Changes to an antibody Fv against a Bacteroidota prevent-host-death protein

The target, a prevent-host-death protein from Bacteroidota: MNFPLYIYYELLIRLSAIDSELGEYLSTSQNDEVCILKTTNGRLVVPTEILKRQFEAPDLISTAELTELAKAFEANYQQD

The starting Fv: VH: EVQLQESGPSLVKPSQTLSLTCSVTGDSITKIVLSWIRKFPGNKLEYMGYIDVDDNTGYHPSLKSRISITRDTSKNQHYLQLSSVTTEDTATYYCANHRLEYWGEGTLVTVSA VL: DIVLTQSPATLSVTPGDSVSLSCRASQSIRTVLHWYQQKSHESPRLLIKYANTLQSGIPSRFSGSGSGTDFTLSINSVETEDFGMYFCQQSYTNALTFGGGTKLEIK

Folding the sequences together gives this model.
């Protein structure tokens, strides 16, 4: 499923309100289940269904879901 | 501060390939998603396409058969190639970041017999 | 493709006037519309993002409004440095498009 790029920017804005260290959009790679969202500061693994809700019904993404996504951020992943 | 500068020939003949370079200073292009935009005579702007940090590209559908955007991280440069040009490709060509927040100075390319 | 129609094509004003520039989209783009200024011999400069968010470093006399299909850029008390071209641009789809522009010129 391909989403317009603004969806990734909007989601990053919402997540950055929880964790200001996420960085700026760099690229995505996705399949039917997950999207790898690369940023200047690391990467984020986002379930594709959350992106679908951000596109169709963003109010249906809870604060708890956003917090869990922000906690799963892999800072500086290139150094593994 | 990131700075962008376009360079390349100012005159290209029809049917040739237009090749432009965007030189980047102030940061590494491993951190920059870069776009190419052109402005036609008469002030019409057209988004041409982008290249991201993993070399994924997205191109304007009308250009998809003729356009190639590439980069060389060792030279900190991006490149635009547009094949089979016609006089309708006469425009000022800009590079900019993906969010179109900072732009190069632009370079005028005239396509003329 | 999403067509953005800007009006008027040219707006002639005296410094100190307040003006509004229109951008209309051929389909709803929610608030995913941005405004740029381009002065003679310069590159475009981002003014407003997401319909109403002022870009850092842009004077507060600039503001944006609208959603859906109808958008407005407002300049309160035009200054001499404000004359030039203004473009709207949508990124609601990956086929990014620009409006045809409005020229703001001195009367």
């Amino acid at each position: 499923m391909n989403f317009p790029l603004y969806i990734y920017y909007e989601l990053l804005i919402r997540l950055s309100a929880i964790d200001s260290e996420l960085g700026e959009y760099l690229s995505t790679s996705q399949n039917d289940e997950v999207c790898i969202l690369k940023t200047t500061n690391g990467r984020l693994v986002v379930p594709t269904e959350i992106l679908k809700r951000q596109f169709e019904a963003p109010d249906l993404i809870s604060t708890a879901e956003l917090t869990e996504l922000a906690k799963a951020f892999e800072a500086n992943y290139q150094q593994d | 501060e990131v700075q962008l500068q376009e360079s390349g020939p100012s005159l290209v003949k029809p049917s040739q390939t237009l090749s432009l370079t965007c030189s980047v200073t102030g940061d590494s292009i491993t951190k920059i998603v870069l776009s190419w935009i052109r402005k036609f005579p008469g002030n019409k702007l057209e988004y041409m396409g982008y290249i991201d940090v993993d070399d994924n590209t997205g191109y304007h559908p009308s250009l998809k058969s003729r356009i190639s955007i590439t980069r060389d991280t060792s030279k900190n440069q991006h490149y635009l190639q547009l094949s089979s040009v016609t006089t309708e490709d006469t425009a000022t060509y800009y590079c900019a970041n993906h969010r179109l927040e900072y732009w190069g100075e632009g370079t005028l390319v005239t396509v003329s017999a | 493709d999403i067509v953005l129609t800007q009006s008027p094509a040219t707006l002639s004003v005296t410094p100190g006037d307040s003006v509004s520039l229109s951008c209309r989209a051929s389909q709803s783009i929610r608030t995913v519309l941005h405004w740029y200024q381009q002065k003679s011999h310069e590159s475009p400069r981002l003014l407003i993002k997401y319909a109403n968010t002022l870009q850092s470093g842009i004077p507060s006399r600039f503001s944006g409004s609208g959603s859906g299909t109808d958008f407005t850029l407002s300049i309160n008390s035009v200054e001499t440095e404000d004359f030039g071209m203004y473009f709207c641009q949508q990124s609601y789809t990956n086929a990014l498009t620009f409006g045809g522009g409005t020229k703001l010129e001195i009367k």

Binder residues carry HC (heavy chain) or LC (light chain), and unprefixed residues are the target's. Numbering runs sequentially along each chain. Every structure and binding outcome here is a computational prediction, and none is measured.

The site spans a helix and a neighbouring strand. On the strand, HC Val33 and HC Val53 lie against Leu26, HC Asp52 and HC Asp54 meet Ser27, and HC Asp54 pairs with Lys38. CDR-H3 reaches Tyr9 on the helix through HC His98 and HC Arg99. The light chain covers Pro4, Leu5, Tyr6 and Glu10. Each design is compared with the parent, the best so far, which stays in place unless outdone.

With HC p.Asp54Asn + LC p.Arg30Val, the modelled interaction gets weaker. In the parent these residues form salt bridges to Lys38 and Glu10 respectively, and neither replacement is charged. The design has no reliable placement, so lost charge pairing is a plausible cause, though the changes cannot be separated.

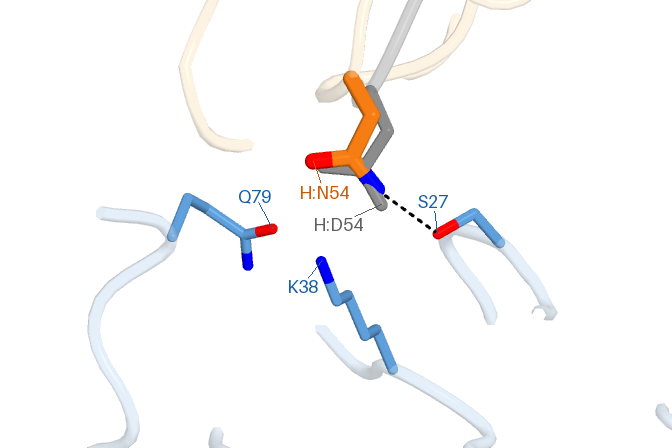
HC p.Asp54Asn near Ser27, Lys38 and Gln79, with the old side chain gray, the new one orange and target residues blue. These views use one predicted model apiece and draw its polar contacts as dashes; a bond that most other predictions lack is treated as absent in the text.

LC p.Ser91Val alone weakens the modelled interaction. This CDR-L3 serine only grazes Tyr6, yet with valine the binding mode becomes uncertain. Losing the hydroxyl or adding a branch may disturb the loop, but the contacts do not say.

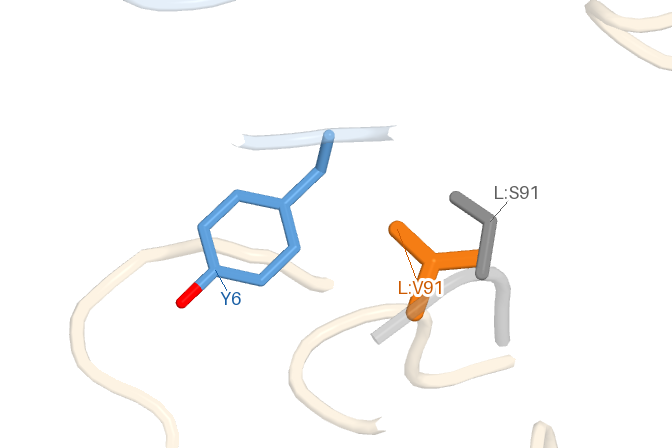
LC p.Ser91Val beside Tyr6.

For LC p.Tyr50Phe + LC p.Ser91Asp, the modelled interaction is weaker. LC Tyr50, in CDR-L2, brushes Tyr6 and Tyr9. It loses a hydroxyl while LC position 91 gains a charge near Tyr6, and no dependable complex emerges to show which matters.

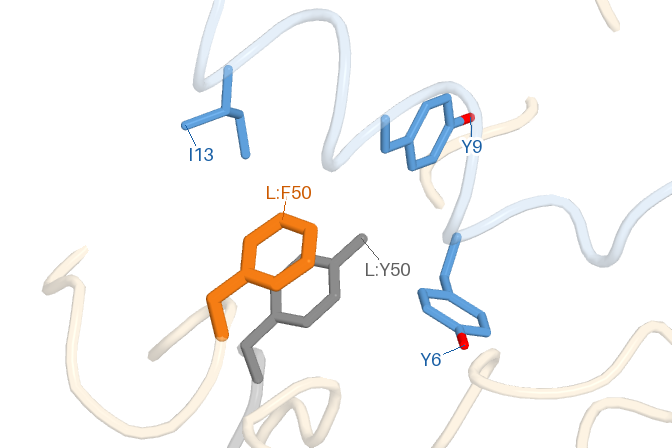
LC p.Tyr50Phe with Tyr6, Tyr9 and Ile13.

HC p.Ile29Lys + LC p.Ser91Asp gives a weaker modelled interaction. HC Ile29, in CDR-H1, has no consistent target contact in the parent, and the design cannot be placed with confidence. The aspartate is shared with the previous design, but neither tests it alone.

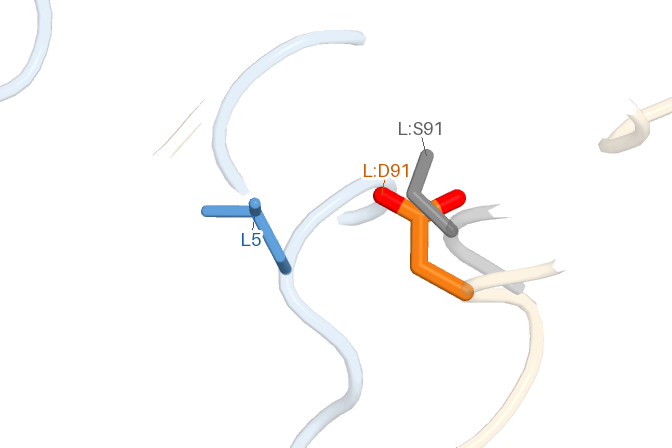
LC p.Ser91Asp near Leu5.

After HC p.Asp52Ile + HC p.Val53Trp, the modelled interaction weakens. These CDR-H2 neighbours rest against Ser27 and Leu26 respectively in the parent. A hydrophobic group facing serine, or the bulky indole, could suit the strand poorly, though the new arrangement is too uncertain to tell.

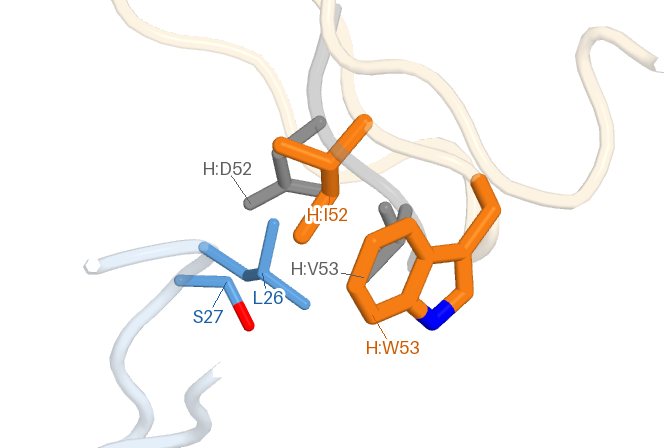
HC p.Asp52Ile + HC p.Val53Trp beside Leu26 and Ser27.

HC p.Asp52Asn + LC p.Arg30Leu makes the modelled interaction weaker. Asparagine keeps roughly the aspartate's shape by Ser27, but leucine cannot form the salt bridge to Glu10. Both designs that remove LC Arg30 lack a trustworthy pose, hinting that its charge is useful.

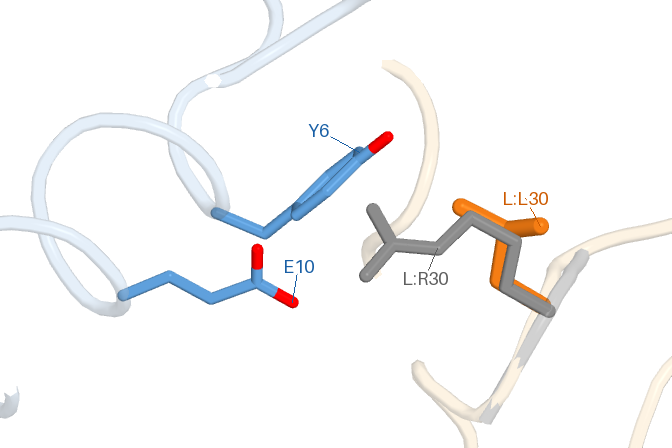
LC p.Arg30Leu, overlaid on the parent's pose, with Tyr6 and Glu10.

With LC p.Ser91Asp + LC p.Tyr92Lys, the modelled interaction is essentially unchanged, and the parent stays. Lysine lies against Tyr6 as the tyrosine did, presumably through its aliphatic stem, while aspartate skims Pro4 and Tyr6. So aspartate can be tolerated here, perhaps because the adjacent lysine offsets its charge.

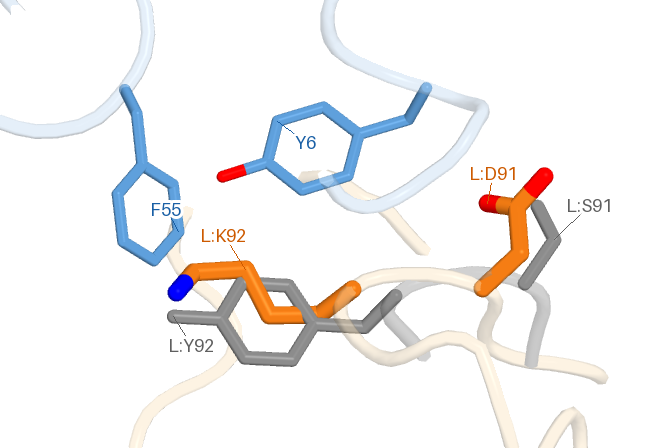
LC p.Ser91Asp + LC p.Tyr92Lys with Tyr6 and Phe55.

HC p.Val53Met + LC p.Ser91Phe leaves the modelled interaction weaker. A longer, flexible side chain replaces the valine on Leu26, and a ring replaces the small serine by Tyr6. Crowding is possible, but there is no well-defined complex to confirm it.

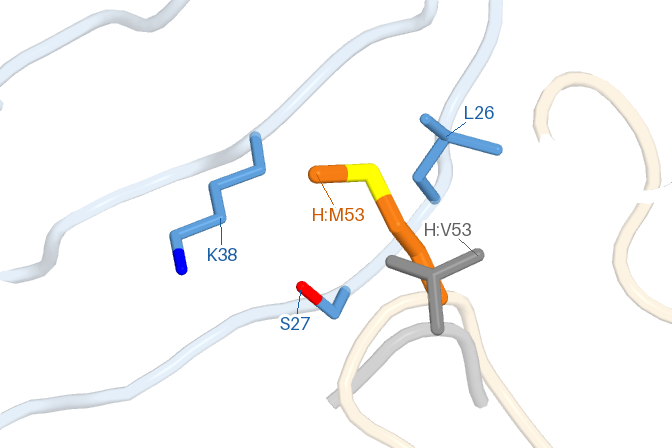
HC p.Val53Met with Leu26, Ser27 and Lys38.

With HC p.Val53Tyr + HC p.His98Gly, the modelled interaction gets stronger, and this design becomes the parent. Tyrosine keeps the packing against Leu26 and adds a backbone-to-backbone hydrogen bond with it. Glycine gives up the histidine's packing with Leu5, Tyr9 and Tyr25 and its hydrogen bond to Tyr9, which it now only brushes. Meanwhile HC Ile29 reaches Thr40 and HC Lys31 reaches Leu26. The heavy chain may be seating closer to the strand, though neither change can take the credit alone.

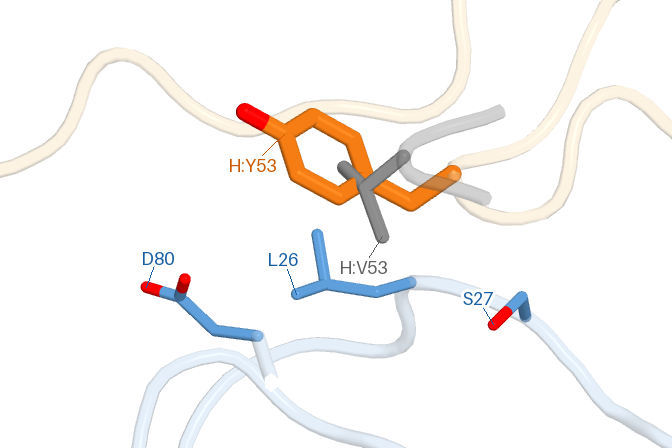
HC p.Val53Tyr with Leu26, Ser27 and Asp80.

HC p.Asp54Glu + LC p.Val32Tyr weakens the modelled interaction. The longer glutamate keeps the salt bridge to Lys38 but loses its packing there and the hydrogen bond to Ser27. The CDR-L1 tyrosine trades valine's contact with Tyr6 for packing against Ile7 and Glu10 and a hydrogen bond to Glu10. Around it, LC His34 and LC Tyr50 gain Tyr6 and LC Arg30 gains Pro58, while LC Tyr50 leaves Glu10 and LC Tyr92 leaves Tyr6. Aspartate's shorter reach may fit the strand better.

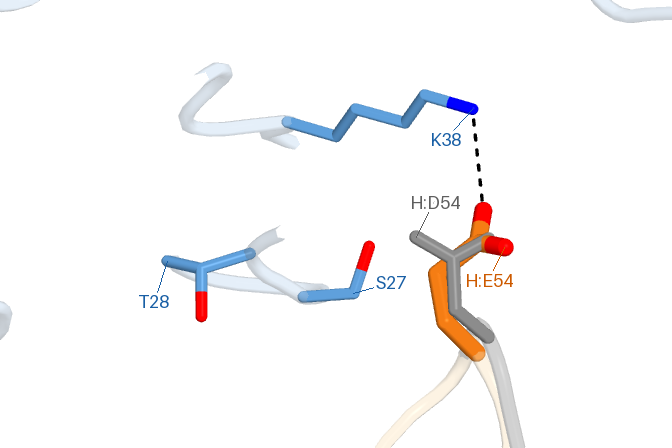
HC p.Asp54Glu with Ser27, Thr28 and Lys38.

HC p.Arg99Pro + LC p.Asn94Asp strengthens the modelled interaction, and both changes are carried forward. Proline still lies against Tyr9 but forfeits arginine's salt bridge to Glu24, which now has the like-charged HC Glu101 nearby. Aspartate retains the hydrogen bond to the Leu5 backbone and gains packing with Pro4 and Leu5, while LC Tyr50 picks up Ile13. Proline may stiffen CDR-H3, and a carboxylate suits the exposed amides at a helix's start, but their contributions are not separated.

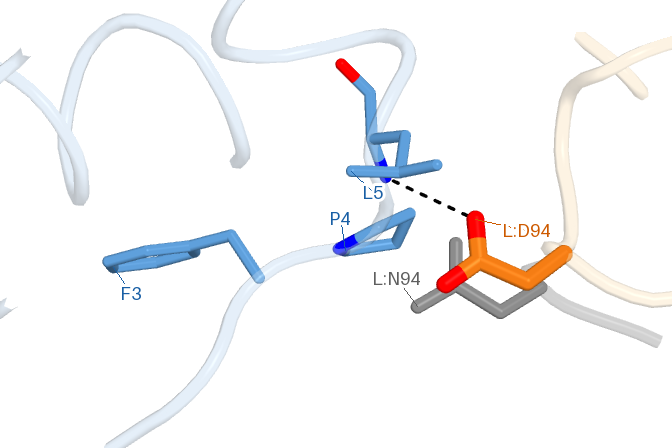
LC p.Asn94Asp with Phe3, Pro4 and Leu5.

Under HC p.Pro99Lys + LC p.Ser91Val, the modelled interaction gets much weaker, with no credible docking. The compact ring against Tyr9 becomes a flexible chain. Since the valine was unfavourable alone in the starting design, the loss cannot simply be assigned to lysine.

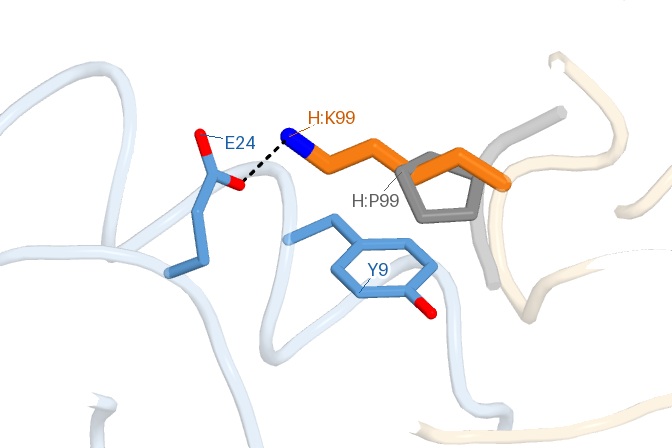
HC p.Pro99Lys with Tyr9 and Glu24.

HC p.Ile32Phe + HC p.Pro99Phe sharply weakens the modelled interaction. One phenyl ring replaces an isoleucine that just reaches Leu26, and the other replaces the proline on Tyr9. The binder's position becomes unreliable, so added bulk and lost rigidity remain conjectures.

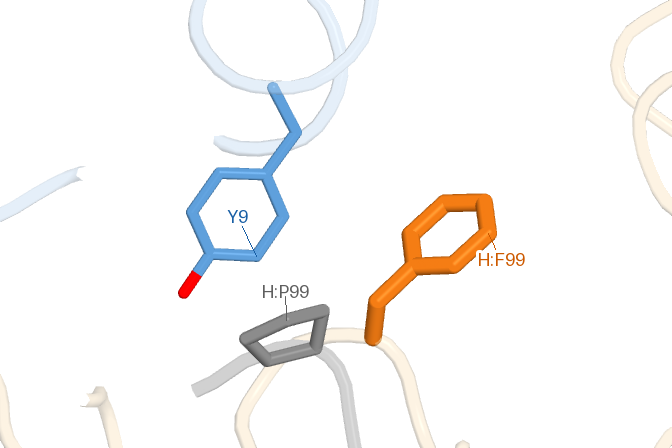
HC p.Pro99Phe beside Tyr9.

The design HC p.Ile29Phe + LC p.Ser91Lys has a weaker modelled interaction. Phenylalanine fails to hold isoleucine's contact with Thr40, while lysine, like serine, only skims Tyr6. The lost packing may contribute, and the new charge finds no partner.

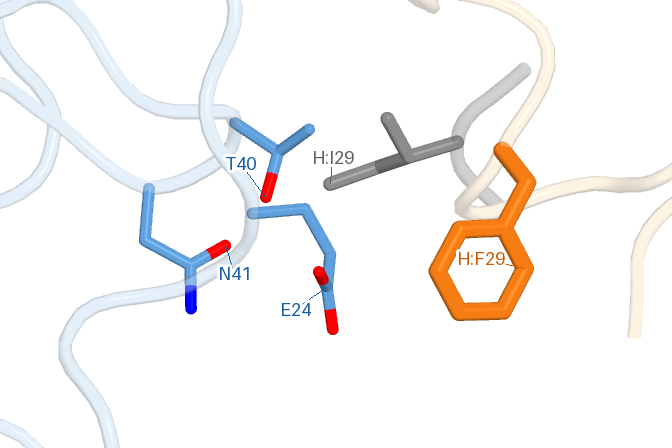
HC p.Ile29Phe with Glu24, Thr40 and Asn41.

With LC p.Val32Leu, the modelled interaction grows stronger, and this single change defines the next parent. Leucine itself contacts little, leaving Tyr6 and just brushing Ile7 and Glu10. However, Tyr6 gains packing from LC His34 and a hydrogen bond with the HC Pro99 backbone, LC Arg30 meets Pro58, and HC Glu101 is no longer close to Glu24. LC Tyr92 lets go of Tyr6, and LC Asp94 loses its packing with Leu5. The benefit seems indirect, through Tyr6 settling between the chains. Tyrosine here brought some of the same shifts, but without that backbone bond and alongside a second change.

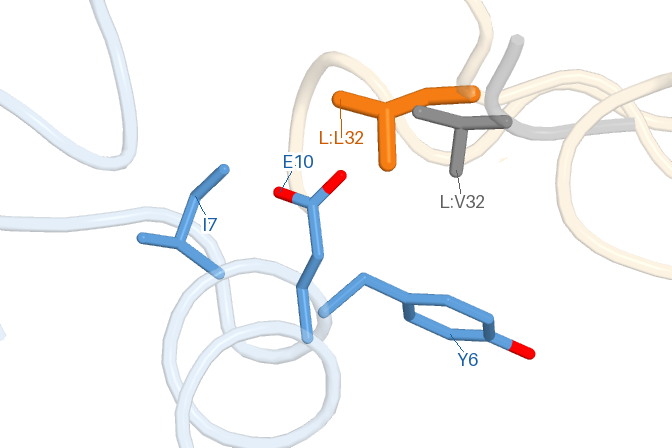
LC p.Val32Leu with Tyr6, Ile7 and Glu10.

HC p.Ile32Glu + HC p.Leu100Val yields a weaker modelled interaction. Glutamate replaces a light touch on Leu26 with a negative charge near Glu24, probably a repulsion. Valine grazes Tyr6 as leucine did. HC Pro99 gains packing with Leu5 and Tyr6 but loses its backbone hydrogen bond, and HC Val33 comes off Leu26.

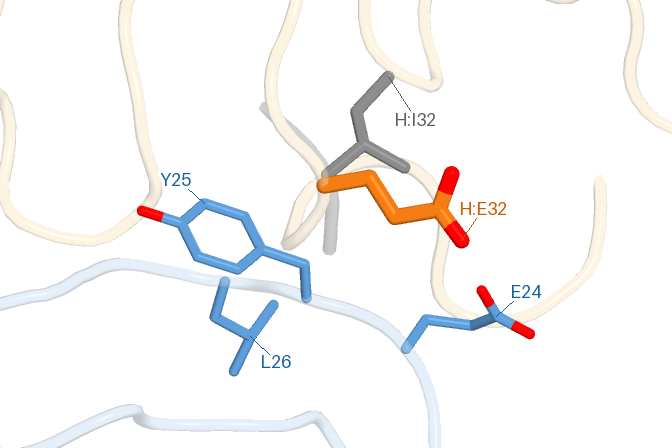
HC p.Ile32Glu with Glu24, Tyr25 and Leu26.

With HC p.Ile32Thr + HC p.Pro99Lys, the modelled interaction gets weaker. Lysine preserves proline's contacts with Tyr6 and Tyr9 and adds a salt bridge to Glu24, and the HC Gly98 backbone also bonds to Tyr6. But threonine only skirts Tyr25 and Leu26, HC Val33 again leaves Leu26, and LC Tyr50 leaves Tyr6. The added polar contacts apparently do not repay the lost packing.

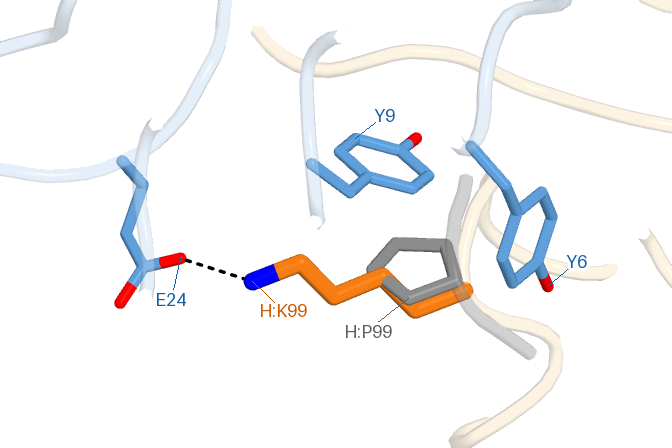
HC p.Pro99Lys with Tyr6, Tyr9 and Glu24.

The best design carries HC p.Val53Tyr + HC p.His98Gly + HC p.Arg99Pro + LC p.Val32Leu + LC p.Asn94Asp. Its modelled interaction is much stronger than the starting design's, and the interface is confidently predicted.

Its sequence: VH: EVQLQESGPSLVKPSQTLSLTCSVTGDSITKIVLSWIRKFPGNKLEYMGYIDYDDNTGYHPSLKSRISITRDTSKNQHYLQLSSVTTEDTATYYCANGPLEYWGEGTLVTVSA VL: DIVLTQSPATLSVTPGDSVSLSCRASQSIRTLLHWYQQKSHESPRLLIKYANTLQSGIPSRFSGSGSGTDFTLSINSVETEDFGMYFCQQSYTDALTFGGGTKLEIK

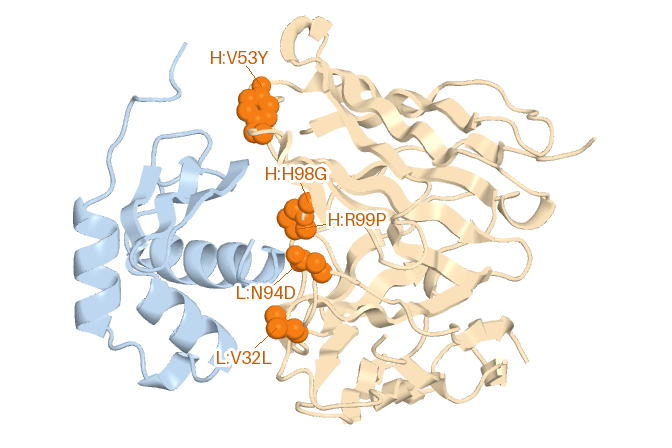
The final complex, with the target pale blue, the binder pale orange and side chains that differ from the start as orange spheres.

On this target's strand, the predictions favor hydrophobic cover for Leu26 from HC Val33 and HC Tyr53, with a backbone hydrogen bond from the latter. They favor a short acid at HC position 54 serving both Ser27 and Lys38, with HC Asp52 beside it and HC Ile29 on Thr40.

On the helix, they favor enclosing Tyr6 with LC His34, LC Tyr50, LC Ser91 and LC Leu96, helped indirectly by leucine at LC position 32. Compact HC Gly98 and HC Pro99 suit the surface by Tyr9, LC Asp94 suits the Leu5 backbone, and positive LC Arg30 complements Glu10.

The predictions discourage replacing LC Ser91, especially with valine, or HC Ile32, especially with an acid near Glu24. They also discourage removing the charges facing Lys38 and Glu10, whereas a salt bridge to Glu24 appears dispensable. Most of these preferences come from paired changes, and only the two at LC positions 32 (leucine) and 91 (valine) are tested alone.